Biochemist: The target is the calponin-homology domain of dystrophin-1 from *Caenorhabditis elegans*. Its sequence is: EKLSEAIKQWCIEVMKSYEEIDVYDFTSSFRDGHAFNYLIHSYDRKLINLTKTAEMSAIDRIENAFAVAEKTWNVPRLLNPKDLHSDQLDSHSVLCYLMSLYLAMI
The binder is a nanobody, numbered straight along its chain like the target, and it starts as: QVQLVESGGGLVRTGGSLRLSCAASGSSLTNKIVKWYRQAPGLQREWIATIVFGFTPEYASSVEGRFTGSRENEETVYLYLNNLEPEDTAVYYCEVLDVHRGVSYWGQGTQVTVSS

Modelled complex:
Amino acid sequence: EKLSEAIKQWCIEVMKSYEEIDVYDFTSSFRDGHAFNYLIHSYDRKLINLTKTAEMSAIDRIENAFAVAEKTWNVPRLLNPKDLHSDQLDSHSVLCYLMSLYLAMI
Amino acid sequence: QVQLVESGGGLVRTGGSLRLSCAASGSSLTNKIVKWYRQAPGLQREWIATIVFGFTPEYASSVEGRFTGSRENEETVYLYLNNLEPEDTAVYYCEVLDVHRGVSYWGQGTQVTVSS
Repeated sequence: EKLSEAIKQWCIEVMKSYEEIDVYDFTSSFRDGHAFNYLIHSYDRKLINLTKTAEMSAIDRIENAFAVAEKTWNVPRLLNPKDLHSDQLDSHSVLCYLMSLYLAMI
Repeated sequence: QVQLVESGGGLVRTGGSLRLSCAASGSSLTNKIVKWYRQAPGLQREWIATIVFGFTPEYASSVEGRFTGSRENEETVYLYLNNLEPEDTAVYYCEVLDVHRGVSYWGQGTQVTVSS
């Protein structure tokens, strides 16, 4: 199975438990920061406080997820939170981050 | 720690083929993310392929259909370069990302030169 397809299906499956998120790409679907936090929360709900993340800005939500993943599993900062809002965002960069997160969780 | 050695570069005519290798000594690549990049003179390093064991590789659009990543064994990843054009001239690098350690390892690069 193609790497991008496998990671997309993982994200889609996780998001079934979290309404209001539709993952269809690796750029706009992640821009508001919710999906990253949901992926971590789906692994262990104690790692993410969803009441708190709901009140954050998009950039702060992305930073929260990256910080938790780094602290918990040493997931490297392959992206800066601002990159998700850049016109230059490469979907492959997001895919690599998601793959790093996936490998850390299993 | 992990030592990475790229090899297989060289001089080839337009339309030719080369096989690059990225060999890790003392470590398995099966649980790591392997990426290939290239850097032509005066340009920024360009991502070209990502290889993870158990998945079909991903490629940049500039090389898709011409380059093929292969994962022959647990210590070596290959990149087959086909239908080479002068624009493919660059130093080719592999990067190995060890997710659990949060670190990347890079090789020294191997030169590919495509002549008209």

Structural biologist: Every structure and binding outcome we discuss is a computer estimate drawn from predicted interfaces; none has been measured.

Biochemist: Round one is I33D, in the binder's CDR1. Does it favour or disfavour binding to the target?

Structural biologist: It is predicted to disfavour binding, by a large margin, so the working design stays as it is. I33 packs against target residues M99, S100 and L103. With D33 the model finds no reliable placement. My inference is that a charged carboxylate is a poor match for a mostly nonpolar patch.

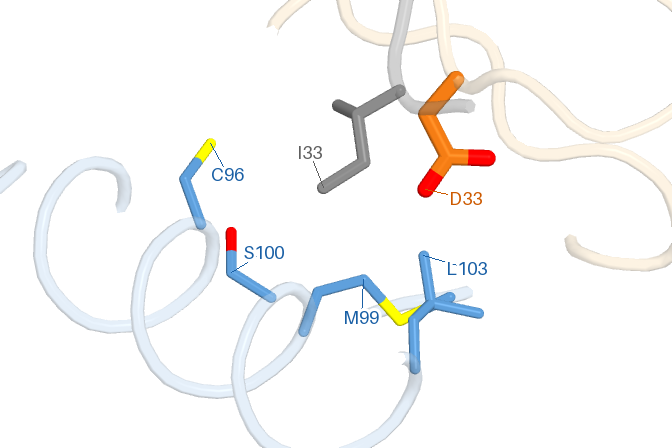
I33D laid onto the earlier design's pose, with the old side chain gray, the new one orange and target residues C96, M99, S100 and L103 blue. These views use one predicted model apiece and draw its polar contacts as dashes; the text follows the consensus of the predictions, so the two can differ.

Biochemist: Next come T50D, G54F and F55L in CDR2, plus L97F in CDR3. True or false: together they change binding very little?

Structural biologist: False; predicted binding deteriorates greatly, and the working design is kept. Before the change, T50 hydrogen-bonds to target H92, F55 packs on L3 and A6, L97 packs on P76 and L78, and G54 just grazes E1. None of these contacts can be relied on afterwards. With four changes at once, the loss can't be pinned on any one of them.

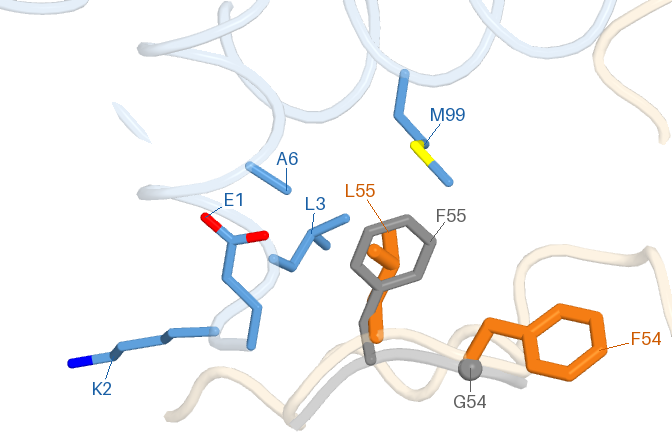
G54F and F55L laid onto the earlier design's pose, near target residues E1, K2, L3, A6 and M99.

Biochemist: T56K, in CDR2. Does this variant bind more tightly than the working design?

Structural biologist: No, predicted binding is essentially unchanged, and T56 stays. The residue's backbone pairs with the backbones of target E1 and L3, and that survives. K56 packs on E1 as well as K2. Perhaps its positive charge gains from E1 about what it loses beside K2.

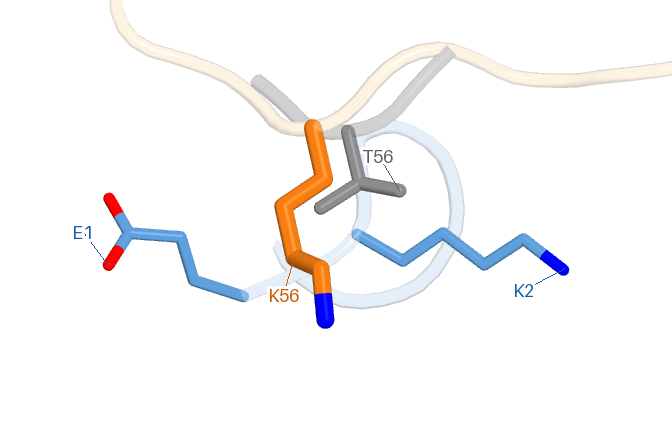
T56K beside target residues E1 and K2.

Biochemist: N31K, in CDR1. Which way does binding move?

Structural biologist: In no clear direction, by the prediction, so N31 stays. Both N31 and K31 only brush target L103. A side chain with so little contact probably has little to give or lose.

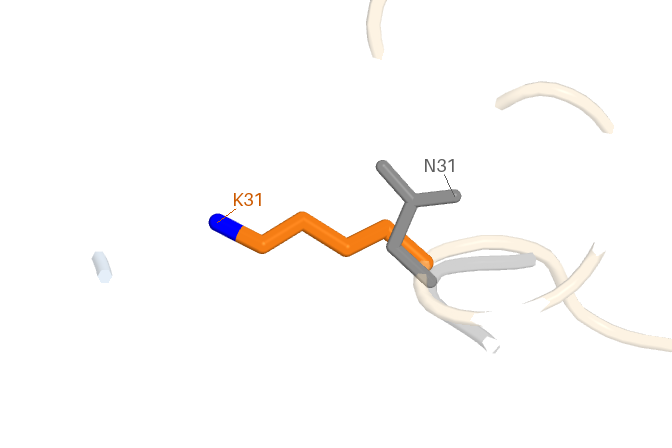
N31K, with no target residue close enough to be drawn.

Biochemist: I33L in CDR1 joins G54E, T56F and E58M in CDR2. Does the set confer improved recognition?

Structural biologist: No, recognition is predicted to worsen greatly, and the working design stands. The contacts at stake include those of E58, which packs on target K2, L3, S4 and L95 and hydrogen-bonds to S4, both side chain and backbone. The variant has no dependable pose. Methionine lacks E58's charge, which may hurt beside K2, but the set doesn't show how much each change contributes.

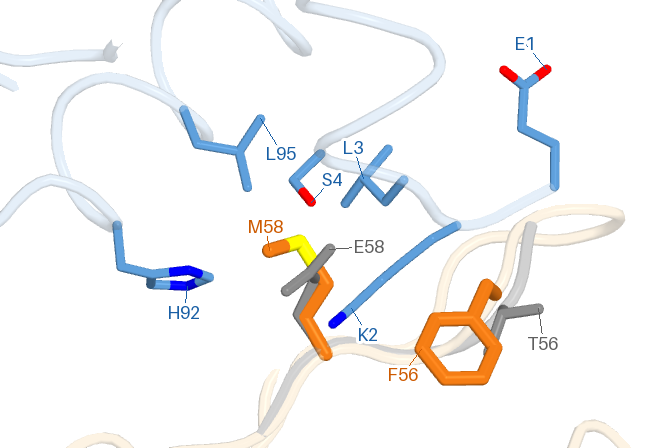
T56F and E58M laid onto the earlier design's pose, near target residues E1, K2, L3, S4, H92 and L95.

Biochemist: K35S in CDR1, F55A and E58Y in CDR2, and H100S in CDR3. Does this weaken or strengthen binding?

Structural biologist: It weakens it greatly, according to the prediction, so none is carried forward. F55 packs on target L3 and A6, E58 holds S4, and H100 packs on A104 while its backbone hydrogen-bonds to N74. K35 makes only slight contact with H92 and C96. Alanine offers far less nonpolar surface than F55, a plausible part of the loss, though the four changes can't be separated.

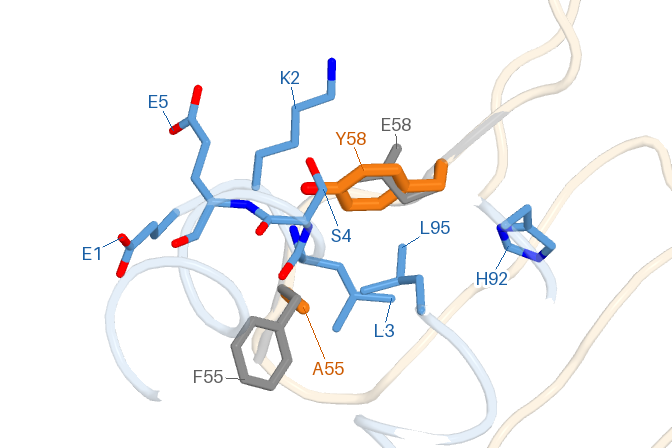
F55A and E58Y laid onto the earlier design's pose, near target residues E1, K2, L3, S4, E5, H92 and L95.

Biochemist: G102A, in CDR3. Does it favour or disfavour binding?

Structural biologist: It is predicted to disfavour binding, clearly though not drastically, so G102 stays. This glycine merely skims target N74, so its contacts don't explain the drop. One possibility is that the loop relies on glycine's small size or flexibility.

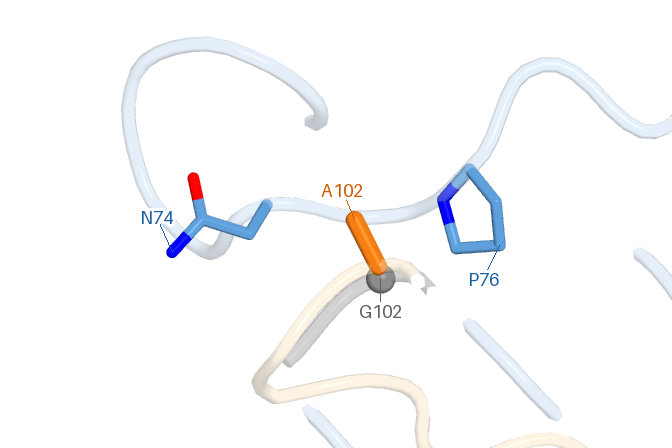
G102A near target residues N74 and P76.

Biochemist: E58Y in CDR2 with V99Q, H100F and G102F in CDR3. True or false: binding changes very little?

Structural biologist: False; binding is predicted to deteriorate greatly, and the working design is unchanged. V99 packs on target S100, L103 and A104, and the variant's pose is too uncertain to show what replaces that. Polar glutamine probably suits L103 and A104 less well than valine, but E58 and H100 also lose their original side chains, so the blame is shared.

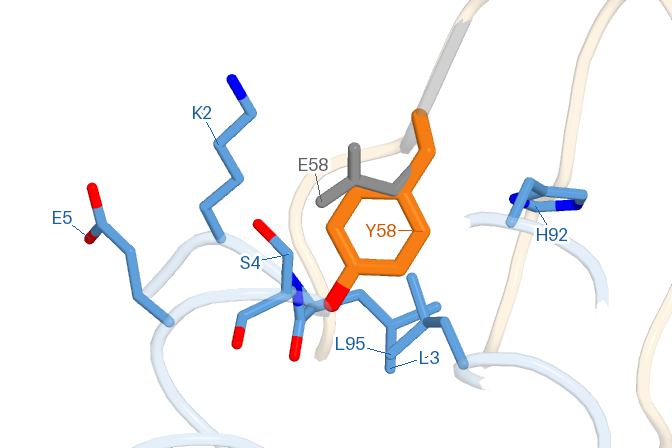
E58Y laid onto the earlier design's pose, near target residues K2, L3, S4, E5, H92 and L95.

Biochemist: Now G102F by itself. Does it bind more tightly than the working design?

Structural biologist: No; predicted binding is plainly weaker, and glycine is kept. As with G102A, a side chain added beside target N74 comes with a loss. Bulk may be the trouble, though no trustworthy contacts are available to confirm it.

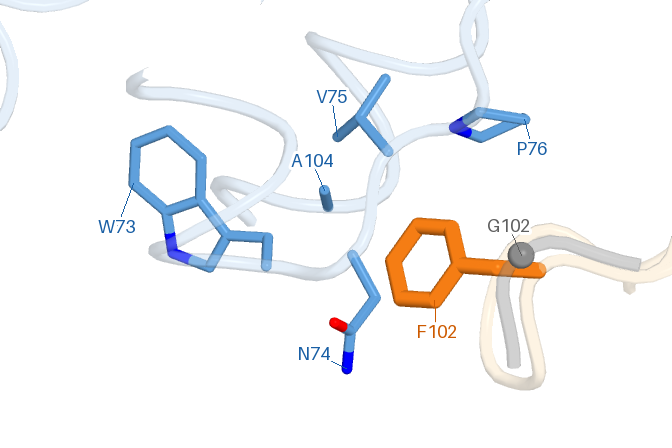
G102F near target residues W73, N74, V75, P76 and A104.

Biochemist: F55I and T56P in CDR2, R101I and G102S in CDR3. Which way does binding go?

Structural biologist: Sharply downward, the prediction says, so all four are dropped. F55 loses its aromatic ring near target L3 and A6, and proline enters at 56, where the backbone pairs with E1 and L3. Proline's rigidity may disturb that pairing. R101 and G102 only skim N74, and the four effects remain tangled.

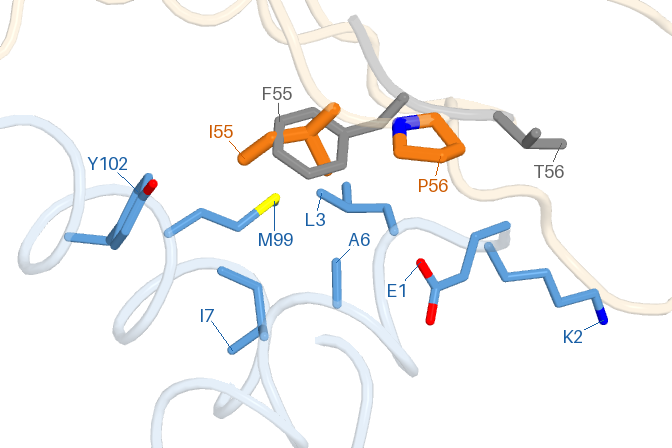
F55I and T56P near target residues E1, K2, L3, A6, I7, M99 and Y102.

Biochemist: N31D in CDR1, T56K and E58D in CDR2, and V99Y in CDR3. Does this set improve recognition?

Structural biologist: Yes, recognition is predicted to improve, and all four changes enter the working design. D58 keeps its hydrogen bonds to target S4 but no longer packs on L95. Y99 packs on S100 and L103, without V99's contact to A104. K56 reaches E1 and K2, while D31 has no steady contact. T56K alone made little difference, so the gain probably lies in the other changes or in the combination. Tyrosine's larger aromatic surface is one candidate.

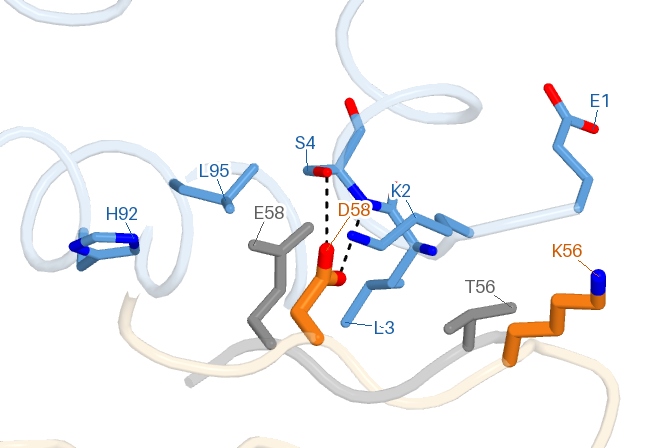
T56K and E58D near target residues E1, K2, L3, S4, H92 and L95.

Biochemist: K56T puts the original CDR2 residue back. Does it weaken or strengthen binding?

Structural biologist: Neither; predicted binding holds steady, and K56 stays in the working design. T56 still packs on target K2 and pairs through its backbone with E1, though the pairing with L3 is gone, as is K35's packing on C96. Since the swap is neutral in both directions, the lysine's charge seems to matter little.

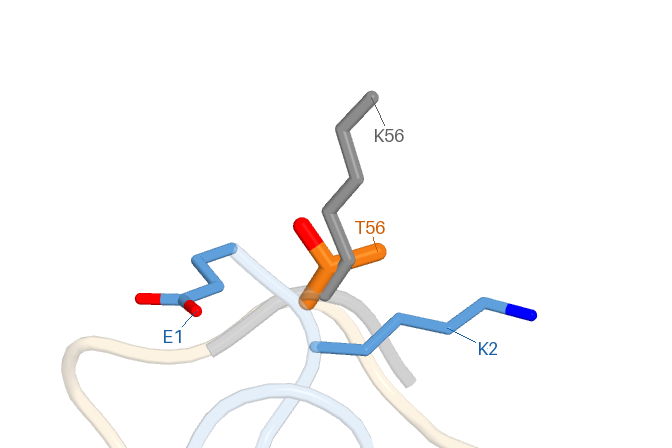
K56T beside target residues E1 and K2.

Biochemist: K56T again, now with P57I and D58A in CDR2 and L97K in CDR3. Does the set favour or disfavour binding?

Structural biologist: It is expected to disfavour binding strongly, so the working design holds. K56T alone is neutral, which points to the other three, singly or together. D58A removes the carboxylate that hydrogen-bonds to target S4, and L97K puts a charge where leucine packs on P76. Either could plausibly hurt; P57 has only a glancing contact with K2.

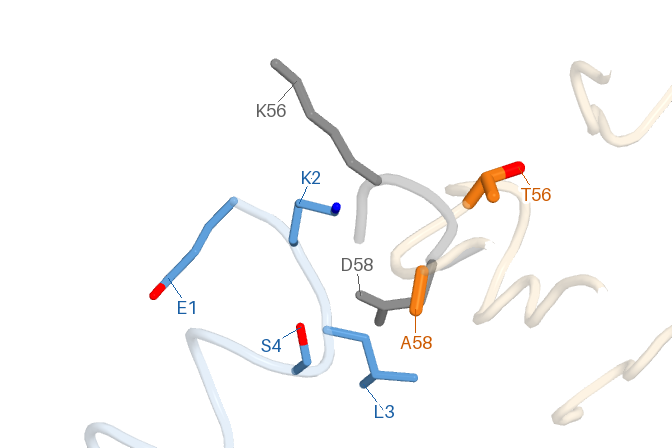
K56T and D58A laid onto the earlier design's pose, near target residues E1, K2, L3 and S4.

Biochemist: I33P, back in CDR1. True or false: it changes binding very little?

Structural biologist: False; binding is predicted to deteriorate greatly, and I33 remains. In the working design I33 packs on target M99 and L103. Proline is nonpolar too, so polarity isn't the likely problem; its rigid ring may not suit the loop.

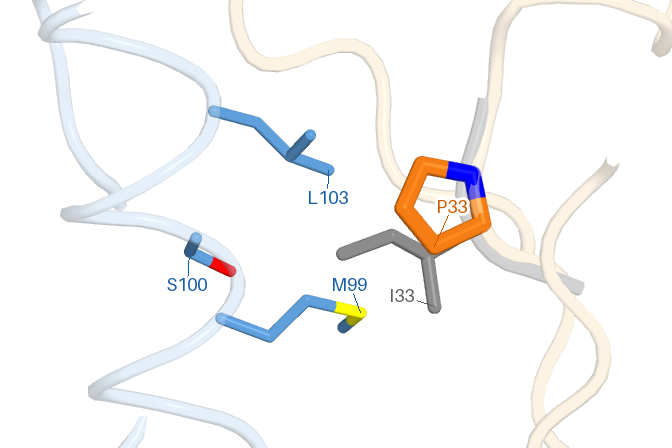
I33P near target residues M99, S100 and L103.

Biochemist: G102R, in CDR3. Does this variant bind more tightly?

Structural biologist: No; binding is predicted to be much weaker, and G102 stays. The glycine lies lightly against target N74 and P76. Arginine is long and charged, and probably can't be accommodated where even alanine costs binding.

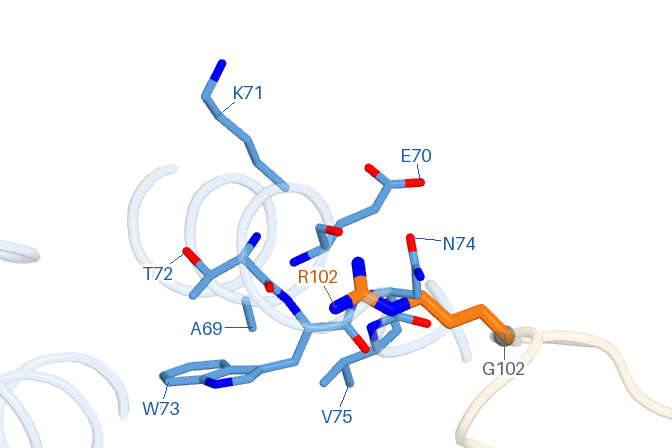
G102R laid onto the earlier design's pose, near target residues A69, E70, K71, T72, W73, N74 and V75.

Biochemist: I33L, on its own this time. Which way does binding move?

Structural biologist: Upward: binding is predicted to improve, and L33 joins the working design. The contacts don't readily explain it. L33 packs on target L103 but not M99, F55 gains K2, and packing by K35 on C96 and L97 on P76 disappears. Leucine keeps the nonpolar character and size of isoleucine with a different shape, which may simply fit better.

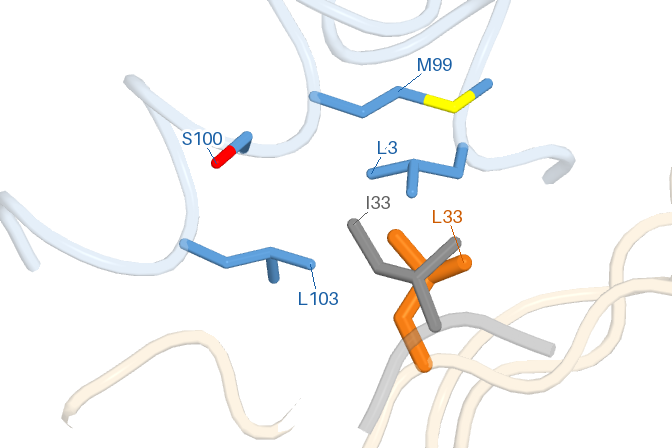
I33L near target residues L3, M99, S100 and L103.

Biochemist: T50A, in CDR2. Does it confer improved recognition?

Structural biologist: Yes, the prediction is for better recognition, and A50 is carried forward. T50 by now only grazes target H92 and M99, whereas A50 packs on M99. L33 also packs on M99, and L97 on S100. Losing a polar hydroxyl beside methionine probably helps.

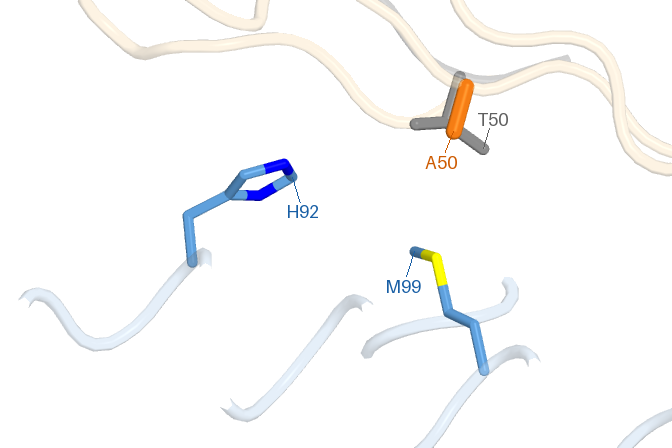
T50A near target residues H92 and M99.

Biochemist: Y99H, in CDR3. Does it weaken or strengthen binding?

Structural biologist: It weakens it greatly, by the prediction, so Y99 stays. H99 still packs on target L103, and L97 gains P76, but H100's backbone hydrogen bond to N74 is lost. Histidine is smaller and more polar than tyrosine, perhaps a poorer partner for L103.

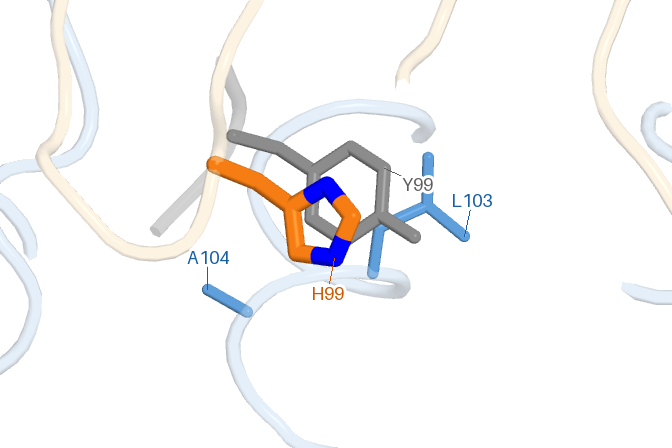
Y99H near target residues L103 and A104.

Biochemist: So which design finishes best?

Structural biologist: The one carrying N31D, I33L, T50A, T56K, E58D and V99Y, predicted to bind far better than the start: QVQLVESGGGLVRTGGSLRLSCAASGSSLTDKLVKWYRQAPGLQREWIAAIVFGFKPDYASSVEGRFTGSRENEETVYLYLNNLEPEDTAVYYCEVLDYHRGVSYWGQGTQVTVSS

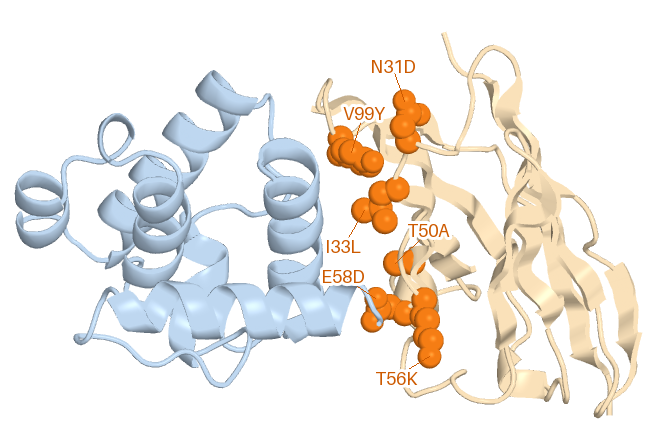
The whole final complex, with the target pale blue, the binder pale orange and the side chains that differ from the start shown as orange spheres.

Biochemist: What does this target want from a binder?

Structural biologist: The predictions favor a nonpolar centre facing target M99 and L103. Position 33 wants leucine; isoleucine is workable, while aspartate and proline fail. Position 50 favors small, nonpolar alanine over threonine. Position 99 favors tyrosine over histidine, and valine served in the starting design.

At the edge, F55 packs on K2, L3 and A6. Its replacements failed only in groups, so keeping the aromatic ring is prudent rather than proven. Position 58 seems to want an acid to hydrogen-bond with S4: both glutamate and aspartate appear in workable designs, while methionine, tyrosine and alanine appear only in failed sets. Position 56 takes threonine or lysine equally well.

In CDR3, keep G102: alanine, phenylalanine and arginine each hurt on their own. H100's backbone bond to N74 looks worth preserving. Above all, avoid placing a charge at position 33, adding a side chain at 102, or changing several contact residues at once.